Interviewer: The target is a Streptomyces anti-sigma factor antagonist: MSDEPQLAVEHVGDTGTVVAVTGEIDYHSSPVLRTGVGELIAEGHHHLVLDMSGVSFCDSSGLSTLVGLWHRARAAGGSLTLAAVSDRLARLLRMTGLDQILVVDAGTEEALARLRGGGGGGGGSGGGSDI

The starting minibinder has 66 residues: PSIIEMLIAFIRWLYENAPEDEEVRRLVAMAEEFERRGVEEITEDEEEELAPLLKRAVRRFVARLR

Structure prediction before any mutation:
């Protein structure tokens, strides 16, 4: 039997919300991810970073769930970023073209830096964007 | 599961959601051939054939999620 994934939520100031996912994402466990992240979006946390470093397996049900959550976050005026995806998942995202739809960063630090890029708090980050 | 097994399962999921899409039907036929051969990895030539079909099918599917 598949185990449900674990979700650990950390709100990072006003920058965004990091959801650390641990375990497998498949047909049986995707509802946990869909519901958990969906509630964060409904509560007003519209900029989400999914830390995938603890994800051992992600099948087609997992991919479809990620696309749906990306859509919901975007519809709310926010964003969904995947961080620390495995090489195998990254290759699958490239082969499907989902890498041109879902934002993928090497880690949560990079994802949060991207979200901060429009802020400019004087921290010396080069993340400022004129686009 | 191997990357080819994940890809085959994803293609079947696309078929369940878009059975009338001609390119999805072609993808299923390719996936069934890979399964018959017991392929553990696809070749570069196979990836070049598969990828544009898959990318177009996925793009059409995502566009319909609205």
């Amino acid at each position: 039997m598949s185990d449900e994934p674990q979700l650990a939520v950390e709100h990072v100031g006003d920058t965004g919300t990091v959801v650390a996912v641990t375990g497998e994402i498949d047909y049986h466990s995707s509802p946990v991810l869909r519901t958990g992240v969906g509630e964060l979006i409904a509560e007003g946390h519209h900029h989400l970073v999914l830390d995938m470093s603890g994800v051992s397996f992600c099948d087609s049900s997992g991919l479809s769930t990620l696309v749906g959550l990306w859509h919901r976050a975007r519809a709310a005026g926010g964003s969904l970023t995947l961080a620390a995806v495995s090489d195998r998942l990254a290759r699958l995202l490239r082969m499907t073209g989902l890498d041109q739809i879902l934002v993928v960063d090497a880690g949560t630090e990079e994802a949060l830096a991207r979200l901060r890029g429009g802020g400019g708090g004087g921290g010396g980050s080069g993340g400022g964007s004129d686009i | 599961p191997s990357i080819i097994e994940m890809l085959i399962a994803f293609i079947r999921w696309l078929y369940e959601n878009a059975p009338e899409d001609e390119e999805v039907r072609r993808l299923v036929a390719m996936a069934e051939e890979f399964e018959r051969r017991g392929v553990e990895e696809i070749t570069e030539d196979e990836e070049e054939e598969l990828a544009p079909l898959l990318k177009r099918a996925v793009r059409r599917f995502v566009a319909r999620l609205r």

Where do they meet?

Designer: Binder helices 1 and 3 cover the target's L63, L92, T96 and L98, a largely nonpolar patch bordered by R88 and R91. All structures and outcomes here are computed predictions, not measurements. In each contact I describe, the binder residue comes first and its target partners follow.

Interviewer: What does S2->W + E47->Q + V58->T do?

Designer: S2 has no lasting contact, E47 grazes M95, and V58 rests on L98. The trio is predicted to stabilize the complex and becomes the current lead. W2 meets R88, while T58 keeps L98 and hydrogen-bonds to T96's backbone. Threonine may help by adding a hydroxyl to valine's shape, though no swap is isolated.

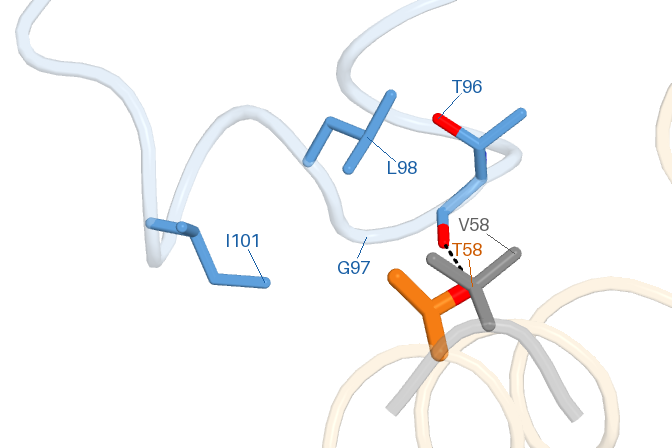
V58->T, old side chain gray and new orange, with target T96, G97, L98 and I101 in blue. In every panel, a dashed line is a polar contact in that particular model; a bond that most other predictions lack is treated as absent in the text.

Interviewer: And W13->F + L54->V?

Designer: W13 lies against S64, and L54 against T96. Changing both is predicted to destabilize the complex. F13 retains S64, but V54 only brushes M95 and T96, suggesting looser packing.

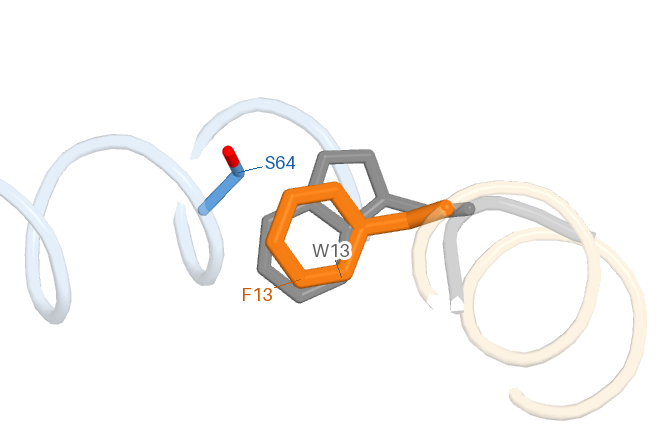
W13->F beside target S64.

Interviewer: How about W13->S + K55->Y?

Designer: W13 covers S64, and K55 sits on G97. This design is predicted to destabilize the complex severely. It has no reliable placement, so contacts cannot say which swap is responsible.

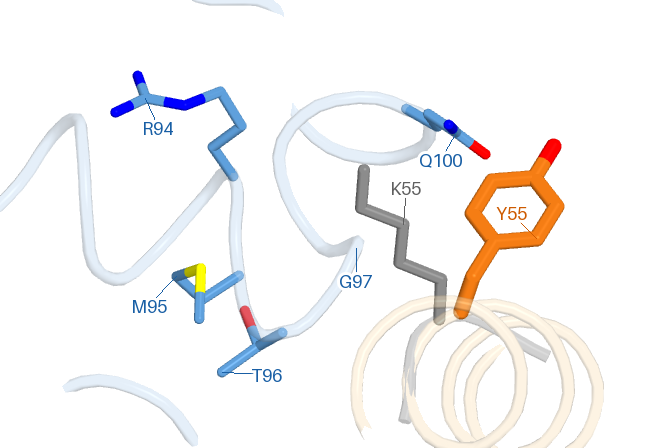
K55->Y overlaid on the lead's pose, near target R94, G97 and Q100.

Interviewer: What about A51->K + R66->K?

Designer: A51 touches M95, and R66 skims H71. Predicted stability is essentially unchanged, so the current lead stays. Both lysines keep those contacts, suggesting some tolerance at these positions.

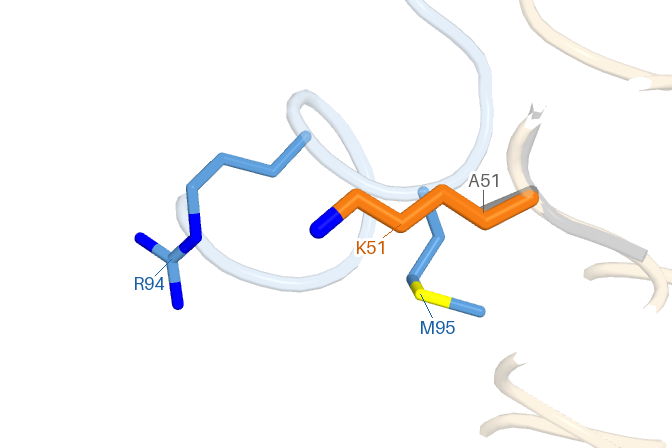
A51->K beside target R94 and M95.

Interviewer: What happens with F10->L + E44->K + Q47->L + L54->V?

Designer: F10 nestles among L63, T96 and L98, E44 pairs with R91, Q47 grazes R91 and M95, and L54 meets T96. Together the swaps are predicted to destabilize the complex greatly. No dependable pose emerges. Smaller central side chains and a reversed charge could both contribute.

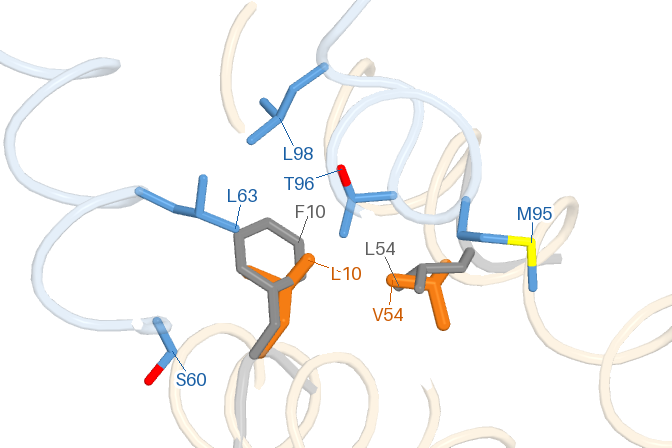
F10->L + L54->V overlaid on the lead's pose, near target L63, T96 and L98.

Interviewer: And M6->I?

Designer: M6, in helix 1, contacts D59 and L92. Isoleucine is predicted to stabilize the complex and is carried forward. I6 keeps both partners and adds F57 and S60, so its branched, less flexible shape probably fits this spot more snugly.

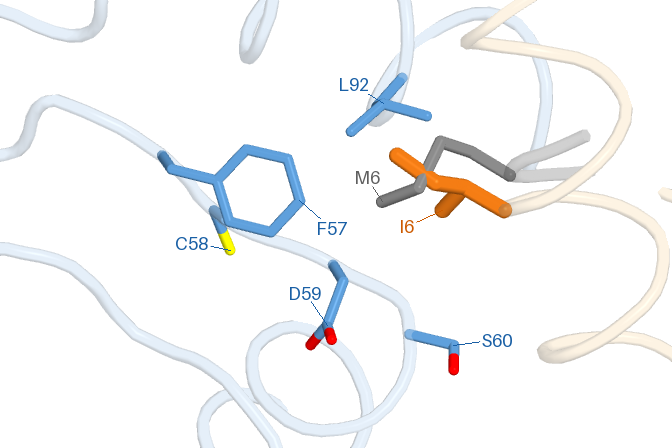
M6->I among target F57, D59, S60 and L92.

Interviewer: What does I6->S + E44->I give?

Designer: I6 has the partners just named, and E44 forms a salt bridge with R91. The pair is predicted to destabilize the complex sharply. S6 loses F57 and S60, and I44 makes no lasting contact. Lost packing and lost charge pairing are both plausible causes.

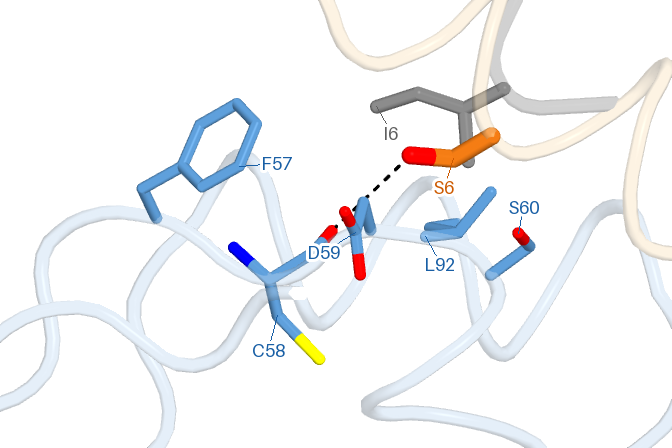
I6->S among target F57, D59, S60 and L92.

Interviewer: How does I3->D fare?

Designer: I3, early in helix 1, leans on R91 and L92. Aspartate is predicted to destabilize the complex greatly. D3 gains a salt bridge with R88, but the old packing goes, as does E44's bridge to R91. An exposed ion pair apparently cannot replace nonpolar cover on target L92.

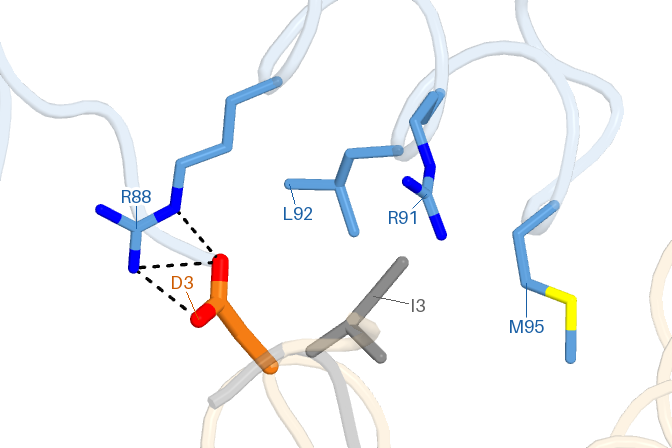
I3->D near target R88, R91, L92 and M95.

Interviewer: And A51->M + L65->E?

Designer: A51 meets M95, while L65, in the binder's tail, rests on H71. These swaps are predicted to destabilize the complex strongly. M51 keeps M95, but E65 loses H71, and the bridges from E44 to R91 and E48 to R94 disappear. Either extra bulk or the new charge might shift the binder.

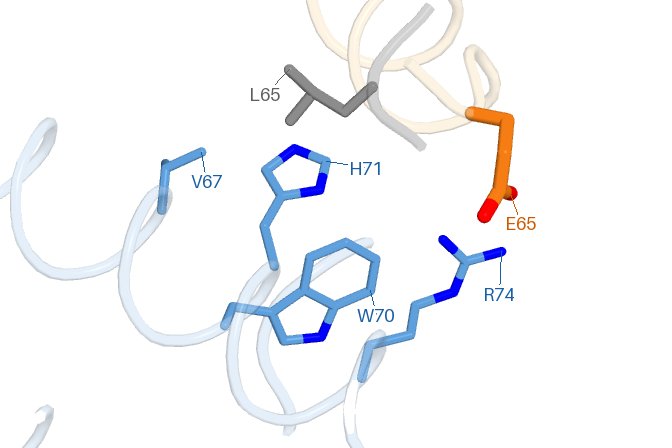
L65->E near target V67, W70, H71 and R74.

Interviewer: What of L7->Q + E44->Y + T58->K?

Designer: L7 touches M95, E44 pairs with R91, and T58 engages L98 and T96's backbone. The combination is predicted to destabilize the complex severely. Its pose is uncertain, though placing long polar side chains against a greasy patch is a possible cause.

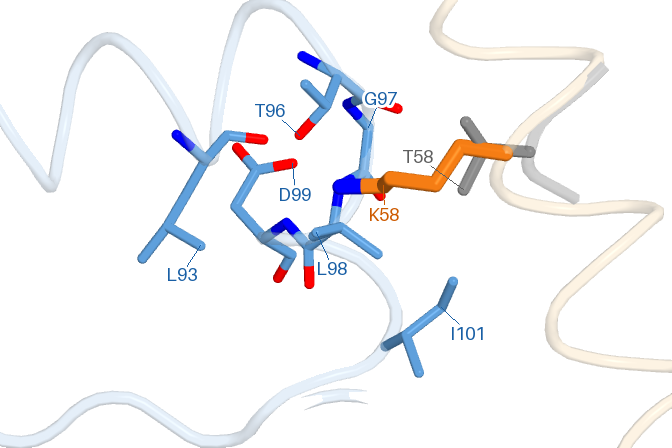
T58->K overlaid on the lead's pose, near target T96, G97 and L98.

Interviewer: How about K55->R + R66->Q?

Designer: K55 lies on G97, and R66 has a backbone hydrogen bond with H71. This design is predicted to stabilize the complex, making it the current lead. R55 keeps G97, bridges to D99, hydrogen-bonds to R94's backbone and engages Q100, while Q66 merely brushes R74. Arginine's broad, hydrogen-donating tip likely helps, although the swaps come together.

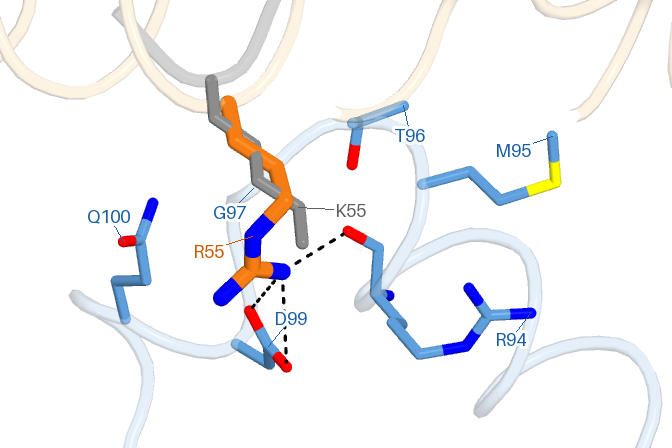
K55->R near target R94, G97, D99 and Q100.

Interviewer: What does I3->D do on this lead?

Designer: I3 still lies against R91 and L92. Again the swap is predicted to destabilize the complex greatly. D3 trades that packing for a bridge to R88, reinforcing the inference that this position needs a nonpolar side chain.

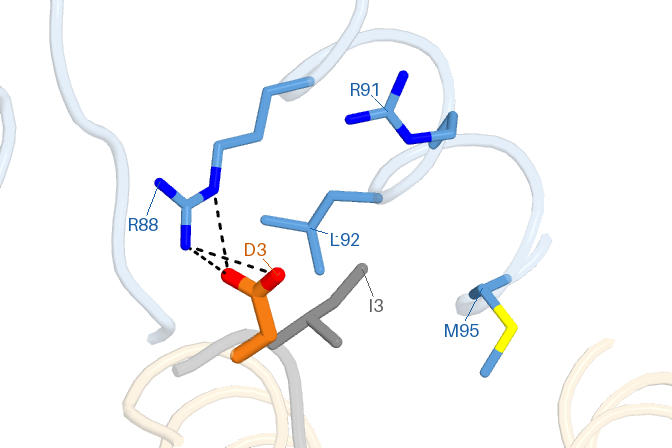
I3->D beside target R88, R91, L92 and M95.

Interviewer: And W2->S + A51->V + F61->L + L65->T?

Designer: W2 contacts R88, A51 contacts M95, L65 contacts H71, and F61 has no regular partner. The set is predicted to stabilize the complex and takes over as the current lead. V51 keeps M95, S2 and T65 only graze their partners, and L61 stays clear. P1 regains F57 and R88, perhaps because removing tryptophan lets the chain's start settle, but the credit cannot be divided.

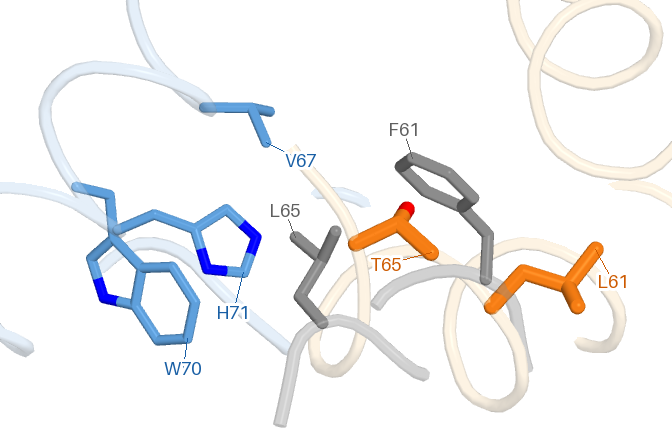
L65->T + F61->L with target V67, W70 and H71.

Interviewer: What comes of I3->M + R55->K + R59->Q + T65->G?

Designer: I3 now covers R88, L92 and M95, R55 holds its polar network, R59 hydrogen-bonds to Q100, and T65 skims H71. The changes are predicted to destabilize the complex. M3 keeps its packing, but K55 loses R94, D99 and Q100, and Q59 loses its hydrogen bond. Those missing polar links may explain it.

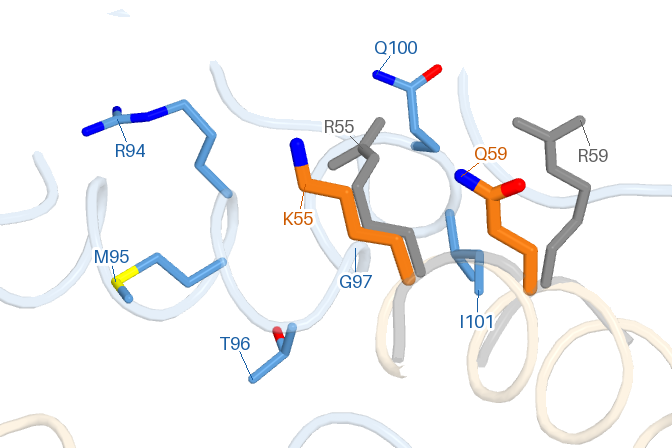
R55->K + R59->Q, with the lead overlaid on the new pose, near target R94, G97 and Q100.

Interviewer: What about L54->V alone?

Designer: L54, in helix 3, sits against T96. Valine is predicted to destabilize the complex. It still reaches T96, but F10 loses L63, T58 loses its packing on T96, and V62 loses V67. A shorter side chain, less suited to helices, may alter how the binder seats.

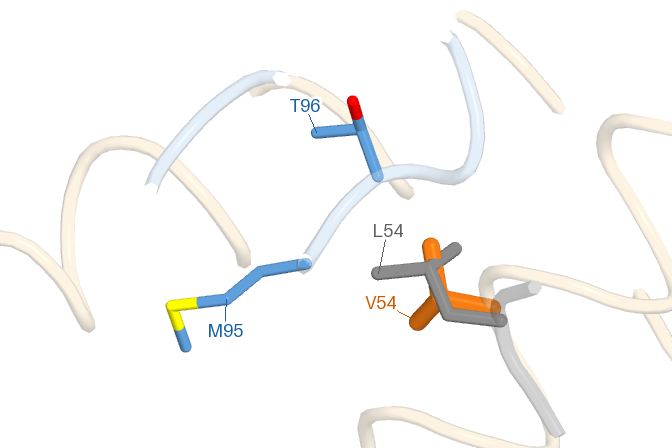
L54->V beside target M95 and T96.

Interviewer: And A9->G?

Designer: A9 lightly touches S60. The swap is predicted to leave the complex about as stable, and is not kept. G9 also grazes S60, so the methyl group seems to add little.

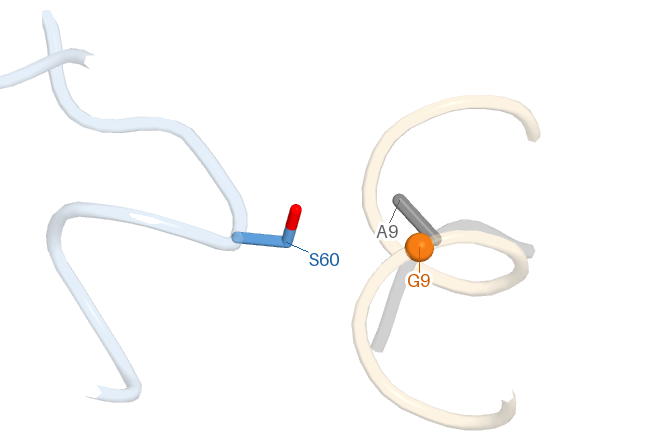
A9->G beside target S60.

Interviewer: Which design comes out best?

Designer: The one carrying M6->I + E47->Q + A51->V + K55->R + V58->T + F61->L + L65->T + R66->Q, with serine restored at position 2. Relative to the start, it is predicted to stabilize the complex greatly, and its interface is modelled with confidence.

Its sequence is: PSIIEILIAFIRWLYENAPEDEEVRRLVAMAEEFERRGVEEITEDEQEELVPLLRRATRRLVARTQ

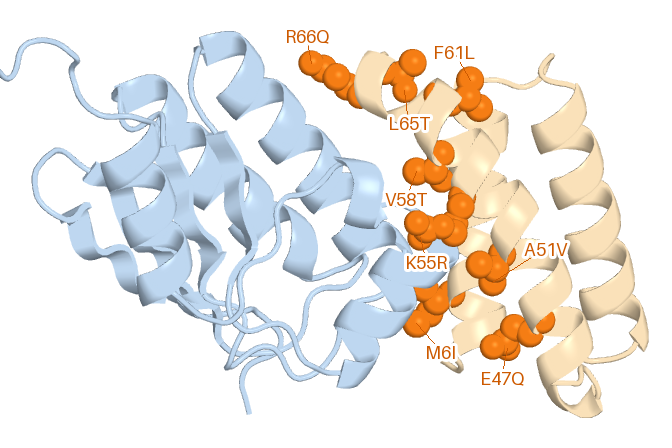
The final complex, with the target pale blue, the binder pale orange and side chains that differ from the start as orange spheres.

Interviewer: So what does this target want from a binder?

Designer: The predictions favor a nonpolar face on helix 1: I3 on L92, branched I6 against D59, S60 and L92, L7 on M95, F10 over L63, T96 and L98, and W13 on S64 and V67. On helix 3 they favor L54 on T96, T58 bonding to T96's backbone, and R55 and R59 reaching D99 and Q100 respectively, with an acidic residue such as E48 facing R94.

Single swaps support the choices at binder positions 3, 6 and 54, while the rest are inferred from contacts and combined swaps. Positions 9, 51 and 66 appear more tolerant. The predictions argue against aspartate at 3 and valine at 54 and, less directly, against shrinking 6, 10 or 13, or putting lysine at 58.